# Substitutions in a minibinder against 6-carboxy-5,6,7,8-tetrahydropterin synthase

The target is 6-carboxy-5,6,7,8-tetrahydropterin synthase from Gammaproteobacteria.

Target sequence: MLDNNTFMIKVTIKHAFQAAVSLRNYDGPCAQLHGHTYKVSATFSAIKTTNDMVIDFYEAKKWIEETVKPLDYSHINTVKPFDRINPTSENICYWIYQTLQEKIPNSIAIQSVTLAENDTCHVTYEPDAKNQ

Starting binder: GSSEERARRKRFRKQAKKKMEELSQKVKEEEGGDEELSEELEAEMEPIRKKLRDLDEDDPNFKAKAVLIMQEFKQALEERAARR

Predicted complex (target, then binder):
């Protein structure tokens, strides 16, 4: 049987959203408006302290859905802060991390956020451990 | 284009249509389920729904154009809510 404070667990939740973007200050094809099906993967961690669920999949799905809601079916260049910040997949991924961090309980940490703009290219943000 | 690319665009259009239905249904619920108001809403939104239906699957910018149509749909719903 599990006992209290025995191990860390990780949960990964995936979600997809549709959006259009154009890159500023760029001479390649991505400077033209184009669409992506973005796939987000967020990995959360917590210390398992009971036999009961410590990370609820239903709630974690809602955290991600609410985080990306302003981007879903949008021209991201018009959505704050991307009206000023270049909407690269790197910057979008980091923004998703920051926004998601605001929604989760203190007992849960984000291990990583991955944003894929297509089947072959993705970017991952892994936050640094605080002074550890 | 290729049959795979056309299939992807058909799925994308189907997903966008489903999202339009989801958004409009939420507004109908906010308006109390009134049949006359629901009919007015659908008539008001029909031109935008037609844009999505008529979007050429061979358009090289199909996905981006579909997203812009969806944004227009969302904005129209917001403007209707503001008028009430």
């Amino acid at each position: 049987m599990l006992d209290n404070n025995t191990f860390m667990i990780k949960v990964t939740i995936k979600h997809a959203f549709q959006a259009a973007v154009s890159l500023r200050n760029y001479d390649g094809p991505c400077a033209q408006l184009h669409g992506h099906t973005y796939k987000v993967s967020a990995t959360f961690s917590a210390i398992k302290t009971t036999n009961d669920m410590v990370i609820d999949f239903y709630e974690a799905k809602k955290w991600i859905e609410e985080t990306v809601k302003p981007l879903d079916y949008s021209h991201i260049n018009t959505v704050k802060p991307f009206d000023r910040i270049n909407p690269t997949s790197e910057n979008i991924c980091y923004w998703i991390y920051q926004t998601l961090q605001e929604k989760i309980p203190n007992s849960i940490a984000i291990q990583s956020v991955t944003l894929a703009e297509n089947d072959t290219c993705h970017v991952t943000y892994e936050p640094d451990a605080k002074n550890q | 284009g290729s049959s795979e690319e056309r299939a992807r665009r058909k799925r994308f259009r189907k997903q966008a249509k489903k999202k339009m239905e989801e958004l409009s249904q939420k507004v109908k619920e906010e308006e109390g389920g009134d049949e006359e108001l629901s009919e007015e809403l659908e008539a008001e939104m029909e031109p935008i729904r037609k844009k999505l239906r008529d979007l050429d699957e061979d358009d090289p910018n199909f996905k981006a154009k579909a997203v812009l149509i969806m944004q227009e749909f969302k904005q129209a719903l917001e403007e209707r809510a503001a008028r009430r």

All structures and outcomes here are computed predictions, untested by experiment.

## 1. Binder position 74

The first design has histidine in place of Lys74, which hydrogen-bonds to the target's Asp72 and Tyr73 backbone and packs against Tyr73. Its predicted hold is looser than that of the starting binder, our baseline. No reliable pose emerges; histidine may be too short to reach that backbone.

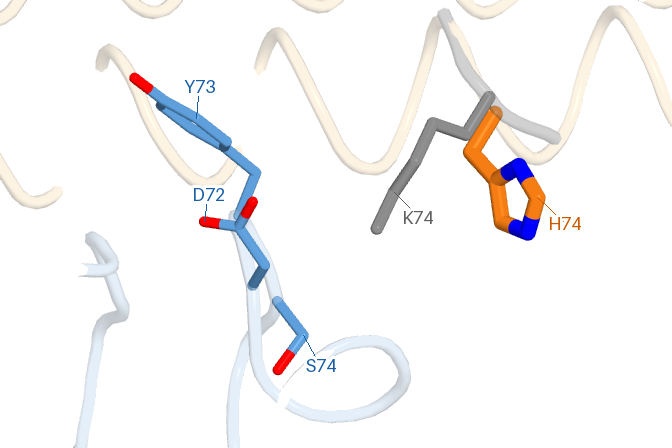
Histidine (orange, new) in place of Lys74 (gray, old), with the target's Asp72, Tyr73 and Ser74 (blue). Each close-up shows one of several predicted models, with close polar atoms joined by dashes; the text counts only contacts that most of the models share.

## 2. Binder positions 15, 16 and 67

Valines go in place of Gln15 and Ala16, which contact the target's Gln18 and Tyr73 respectively. Histidine goes in place of Val67, which nestles against target residues 18–20, Tyr73 and Ser74. This variant probably binds far worse. Its placement is uncertain, and a polar ring at the enclosed position 67 is one suspect.

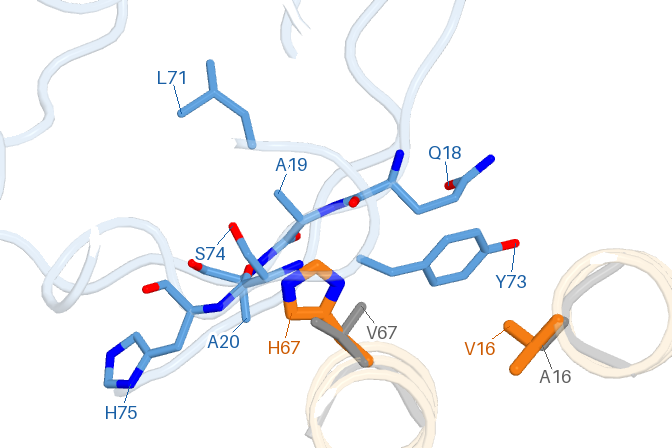
Binder His67 and Val16, overlaid on the baseline pose near target Gln18 and Tyr73.

## 3. Binder positions 61 and 63

Methionine goes in place of loop residue Asn61, which grazes the target's Leu33 and His34. Glutamine goes in place of Lys63, which lies against the target's Gly35 and His36 and hydrogen-bonds to Thr37. The predicted effect is favorable, making this the baseline.

Met61 rests on target Leu33, and Gln63 keeps lysine's contacts without its charge; either could help. The binder's Gln71 also trades a hydrogen bond to the target's His75 backbone for packing on Ser74.

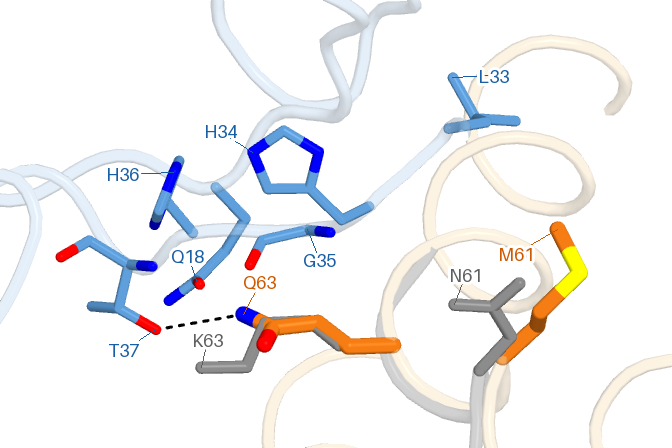
Binder Met61 and Gln63 beside target residues 33–37.

## 4. Binder position 19

Next is tyrosine in place of Lys19, which forms a salt bridge with the target's Asp72 and leans on Tyr73. The binder is expected to bind less tightly. Tyrosine still meets target Tyr73, so the missing charge pair is the likely cost.

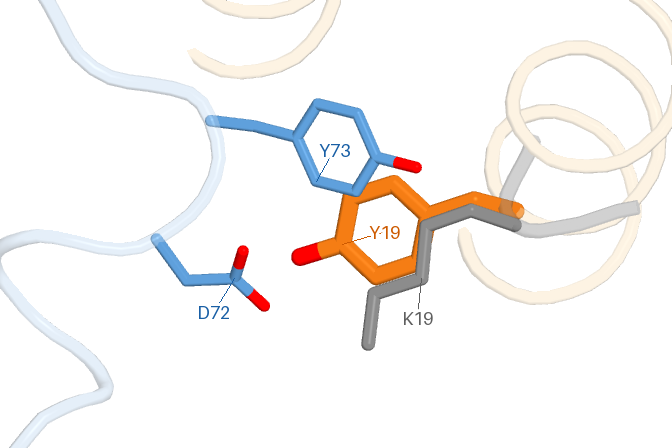
Tyrosine in place of Lys19, near target Asp72 and Tyr73.

## 5. Binder positions 19, 63 and 64

This design has alanine in place of the salt-bridging Lys19, asparagine in place of Gln63 (on target residues 35–37), and glutamine in place of Ala64 (against target Leu33 and His34). The target is predicted to find it a much looser partner. There is no dependable pose. Lost charge, shorter reach at 63 and crowding at 64 could all contribute.

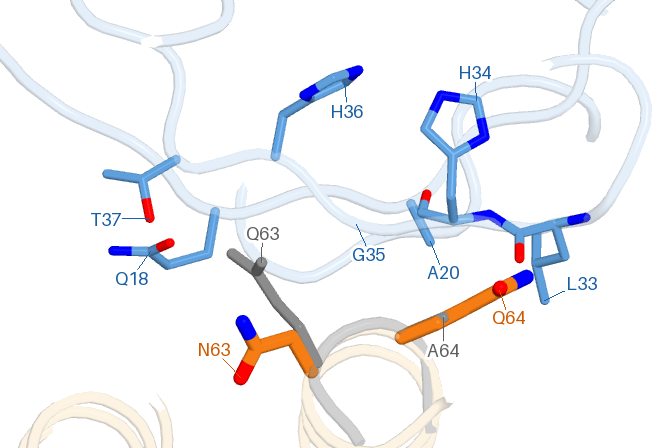
Binder Asn63 and Gln64, overlaid on the baseline pose by target residues 33–37.

## 6. Binder position 19

Isoleucine goes in place of Lys19, the partner of target Asp72 and Tyr73. The modelled hold is much looser. Like tyrosine, isoleucine keeps the packing and loses the salt bridge, though the contacts don't explain why it costs more.

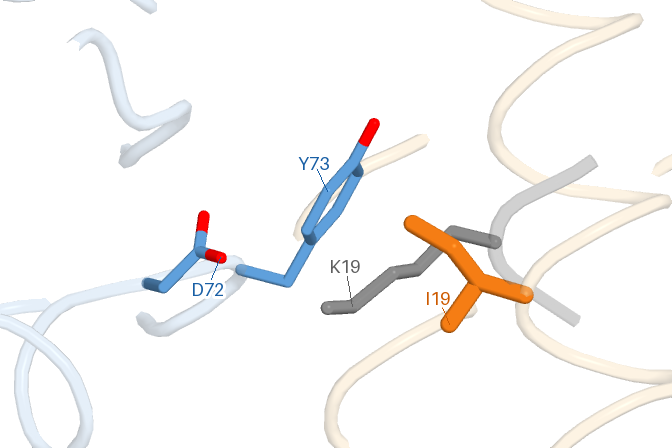
Isoleucine in place of Lys19, near target Asp72 and Tyr73.

## 7. Binder position 68

Here histidine goes in place of Leu68, which packs against the target's Leu33 and His75. The variant is predicted to bind far worse. It has no settled pose, and a flat, polar ring plausibly fits this spot less well than a branched hydrocarbon.

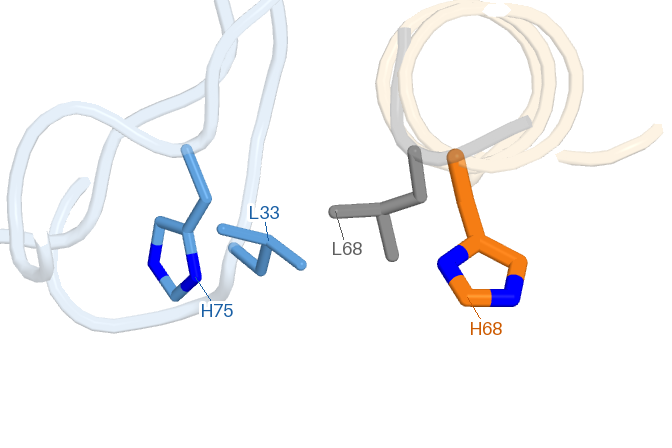
Histidine in place of Leu68, by target Leu33 and His75.

## 8. Binder positions 61, 68 and 71

Serine goes in place of Met61 and phenylalanine in place of Leu68, both neighbors of target Leu33. Leucine goes in place of Gln71, which touches target Ser74. The computed effect is strongly detrimental, with no trustworthy pose. Disturbed packing around target Leu33 is a possible cause, but no substitution is isolated.

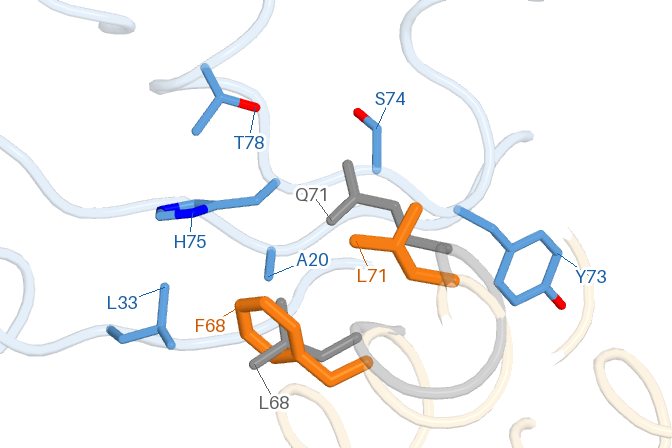
Binder Phe68 and Leu71 near target Leu33, Ser74 and His75.

## 9. Binder position 74

Arginine goes in place of Lys74, which grips the target's Asp72 and Tyr73 backbone. This binder is expected to bind less tightly. Arginine makes the same contacts, while binder Gln71 shifts from the target's Ser74 back to its His75 backbone. Neither observation clearly explains the loss.

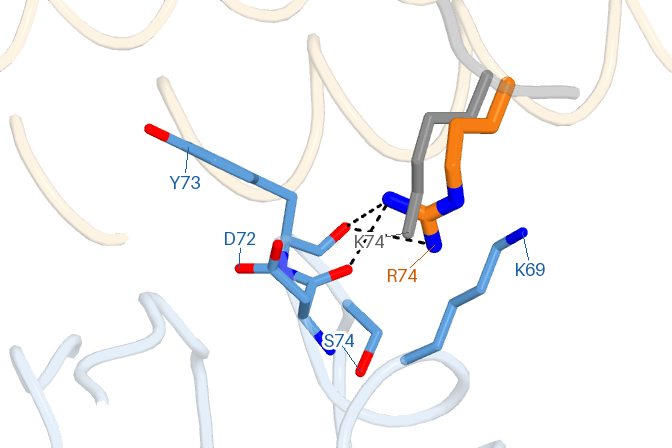
Arginine in place of Lys74, near target Lys69, Asp72 and Tyr73.

## 10. Binder positions 64, 68 and 71

This design has valine in place of Ala64, lysine in place of Leu68 and asparagine in place of Gln71. The first two originals share target Leu33, and the third touches Ser74. The target is predicted to find it a far looser partner. The pose is unresolved; extra bulk and a charge beside the target's leucine may both hurt.

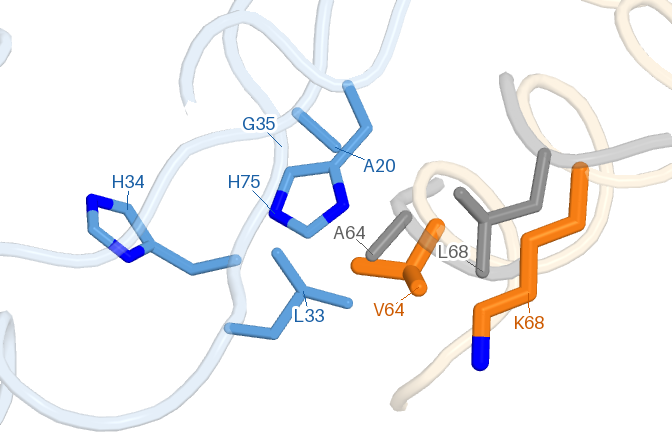
Binder Val64 and Lys68 near target Leu33, His34 and His75.

## 11. Binder positions 68 and 74

Lysine goes in place of Leu68 (on target Leu33 and His75), and glutamine in place of Lys74 (on target Asp72 and Tyr73). The predicted hold is much looser, without a credible pose. Both positions have already proved sensitive individually, so either could be responsible.

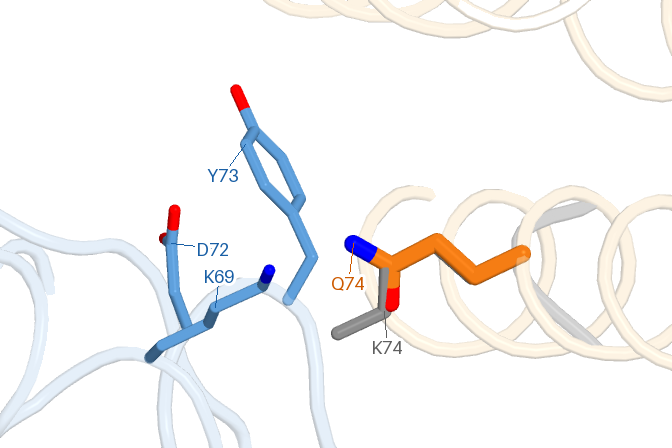
Glutamine in place of Lys74, overlaid on the baseline pose near target Asp72 and Tyr73.

## 12. Binder positions 12 and 70

Methionine goes in place of Phe12, and glutamine in place of Met70. Both originals touch the target's Tyr73, and Phe12 also meets Gln18. The variant probably binds far worse. Its position on the target is unclear, perhaps because the tyrosine loses hydrophobic cover.

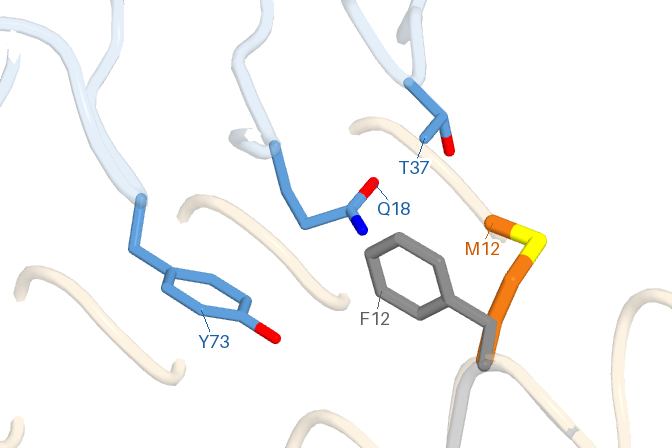
Methionine in place of Phe12, overlaid on the baseline pose near target Gln18 and Tyr73.

## 13. Binder positions 12 and 15

Serine goes in place of Phe12, and phenylalanine in place of Gln15. In the baseline, Phe12 packs against target Gln18 and Tyr73, which Gln15 only brushes. The predicted effect is detrimental. Ser12 makes no lasting contact, Phe15 merely skims target Tyr73, and binder Leu68 loses target His75. The relocated ring apparently cannot do the original's job.

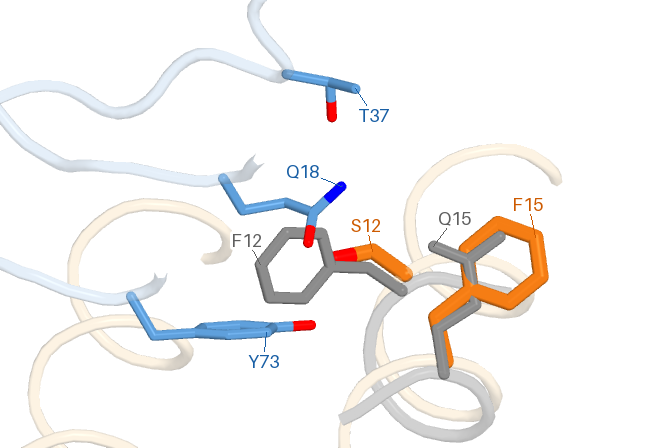
Binder Ser12 and Phe15 near target Gln18 and Tyr73.

## 14. Binder positions 61, 64 and 68

Three neighbors of target Leu33 change: tyrosine in place of Met61, aspartate in place of Ala64 and methionine in place of Leu68. The binder is expected to bind much less tightly. No convincing pose results. A carboxylate pressed against the leucine could be costly, though the other substitutions may share the blame.

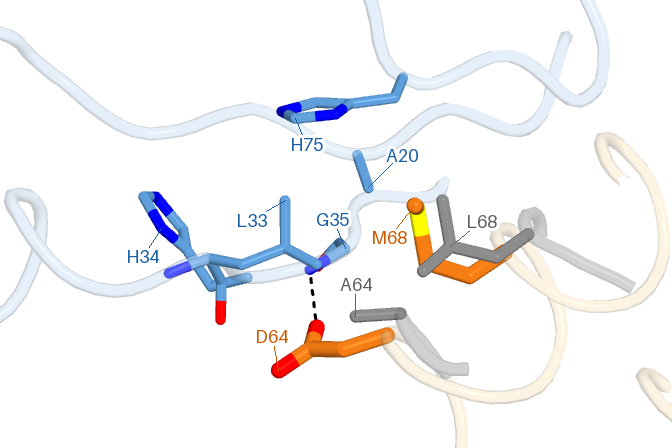
Binder Asp64 and Met68 near target Leu33, His34 and His75.

## 15. Binder positions 19, 61 and 67

Arginine goes in place of the salt-bridging Lys19. Leucines go in place of Met61 (on target Leu33) and Val67 (on target residues 18–20, 73 and 74). The target is predicted to find this a looser partner.

Despite its charge, Arg19 forms no salt bridge. Leu61 hardly reaches target Leu33, and Leu67 misses Ser74. Binder Gln63 loses target His36 and Thr37, while binder Gln71 moves from target Ser74 to His75. These scattered losses suggest a poorer overall fit.

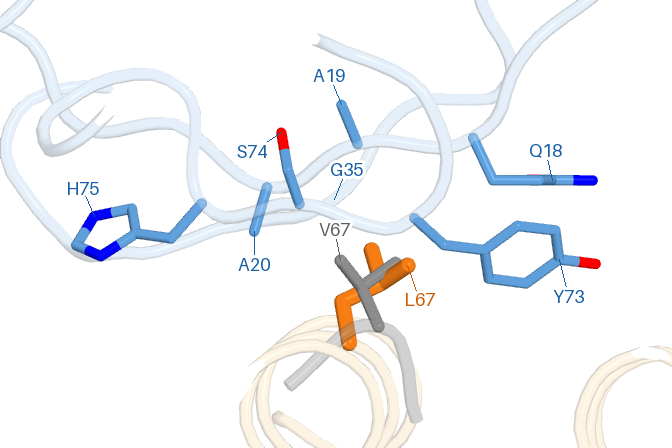
Leucine in place of Val67, among target residues 18–20 and 73–75.

## 16. Binder position 67

Isoleucine goes in place of Val67, which sits against the target's Gln18, Ala19, Ala20, Tyr73 and Ser74. The modelled hold is tighter, and this becomes the baseline. The partners are unchanged. Isoleucine keeps valine's branching next to the backbone and adds a carbon, which probably fills the space better.

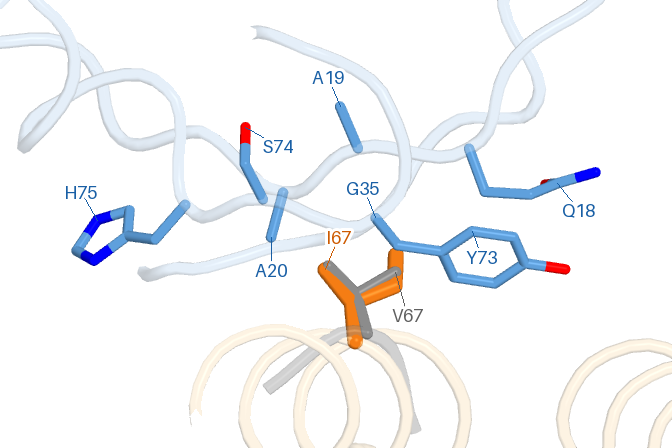
Isoleucine in place of Val67, among target residues 18–20 and 73–75.

## 17. Binder positions 53 and 61

Glutamate goes in place of Arg53, which has no stable target contact, and asparagine in place of Met61, which now only grazes target Leu33. The variant probably binds about equally, so the baseline stays.

Asn61 hydrogen-bonds to the target's Leu33 backbone, binder Gln63 bonds to target Gln18, and binder Phe12 gains packing on target Tyr73. Glu53 makes no steady contact. The added contacts bring no evident net gain.

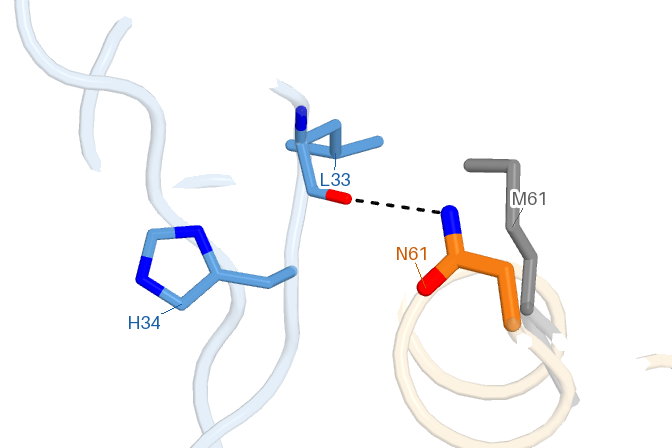
Asparagine in place of Met61, by target Leu33 and His34.

## 18. Binder positions 20, 37 and 61

Glutamine goes in place of Met20 and aspartate in place of Leu37; neither original steadily touches the target. Asparagine again goes in place of Met61, at the edge of target Leu33. The predicted effect is favorable, and this is the new baseline.

Binder Asn61 and Gln63 gain the same hydrogen bonds as in design 17, so those alone don't explain the improvement. Gln20 and Asp37 make no lasting target contact, but might act through the binder's own fold.

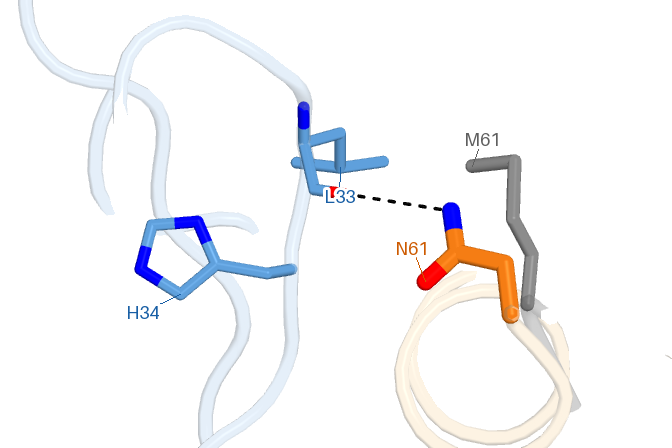
Asparagine in place of Met61, near target Leu33 and His34.

## 19. Binder positions 16, 70 and 71

Tryptophan goes in place of Ala16, which brushes target Tyr73, and leucine in place of Met70, which packs on it. Asparagine goes in place of Gln71, which now touches target Ser74 and His75 and hydrogen-bonds to Thr78. The binder is expected to bind much less tightly.

Trp16 and Leu70 add no contacts, and the shorter Asn71 keeps only target Ser74. Binder Gln15 gains a hydrogen bond to target Gln18, but binder Asn61, Gln63 and Lys74 each lose one, suggesting the interface shifts.

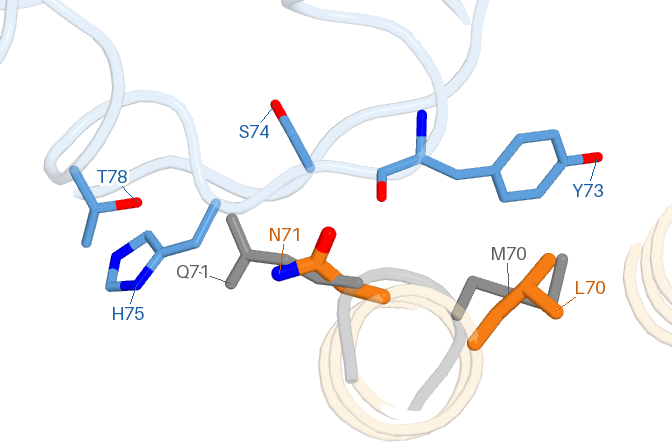
Binder Leu70 and Asn71 near target Tyr73, Ser74, His75 and Thr78.

## What this target wants from a binder

Design 18 is the best, with a confidently modelled interface and far better predicted binding than the start. It carries Gln20, Asp37, Gln63 and Ile67, with the original Asn61 restored.

Final binder: GSSEERARRKRFRKQAKKKQEELSQKVKEEEGGDEEDSEELEAEMEPIRKKLRDLDEDDPNFQAKAILIMQEFKQALEERAARR

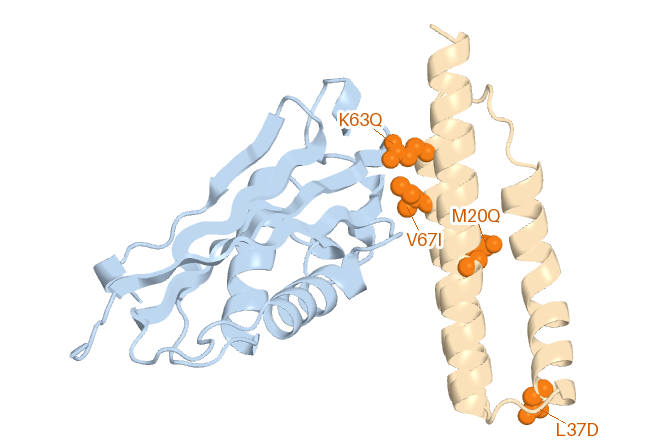
The final complex, with the target pale blue, the binder pale orange and side chains that differ from the start as orange spheres.

The predictions favor a hydrophobic center on the binder's third helix: Ile67 against target residues 18–20, 73 and 74, and Leu68 against target Leu33 and His75. They also favor two binder lysines, Lys19 pairing with target Asp72 and Lys74 bonding to the target's Asp72 and Tyr73 backbone.

Support for the rest comes only from combined substitutions. It points to a small Ala64, with Phe12 and Met70 covering target Tyr73. Neutral amides suit the rim: binder Asn61 reaches the target's Leu33 backbone, Gln63 its Gln18 and Thr37, and Gln71 its Thr78.

The predictions argue against polar rings in the center, larger residues at binder position 64, and replacing either lysine, even with arginine.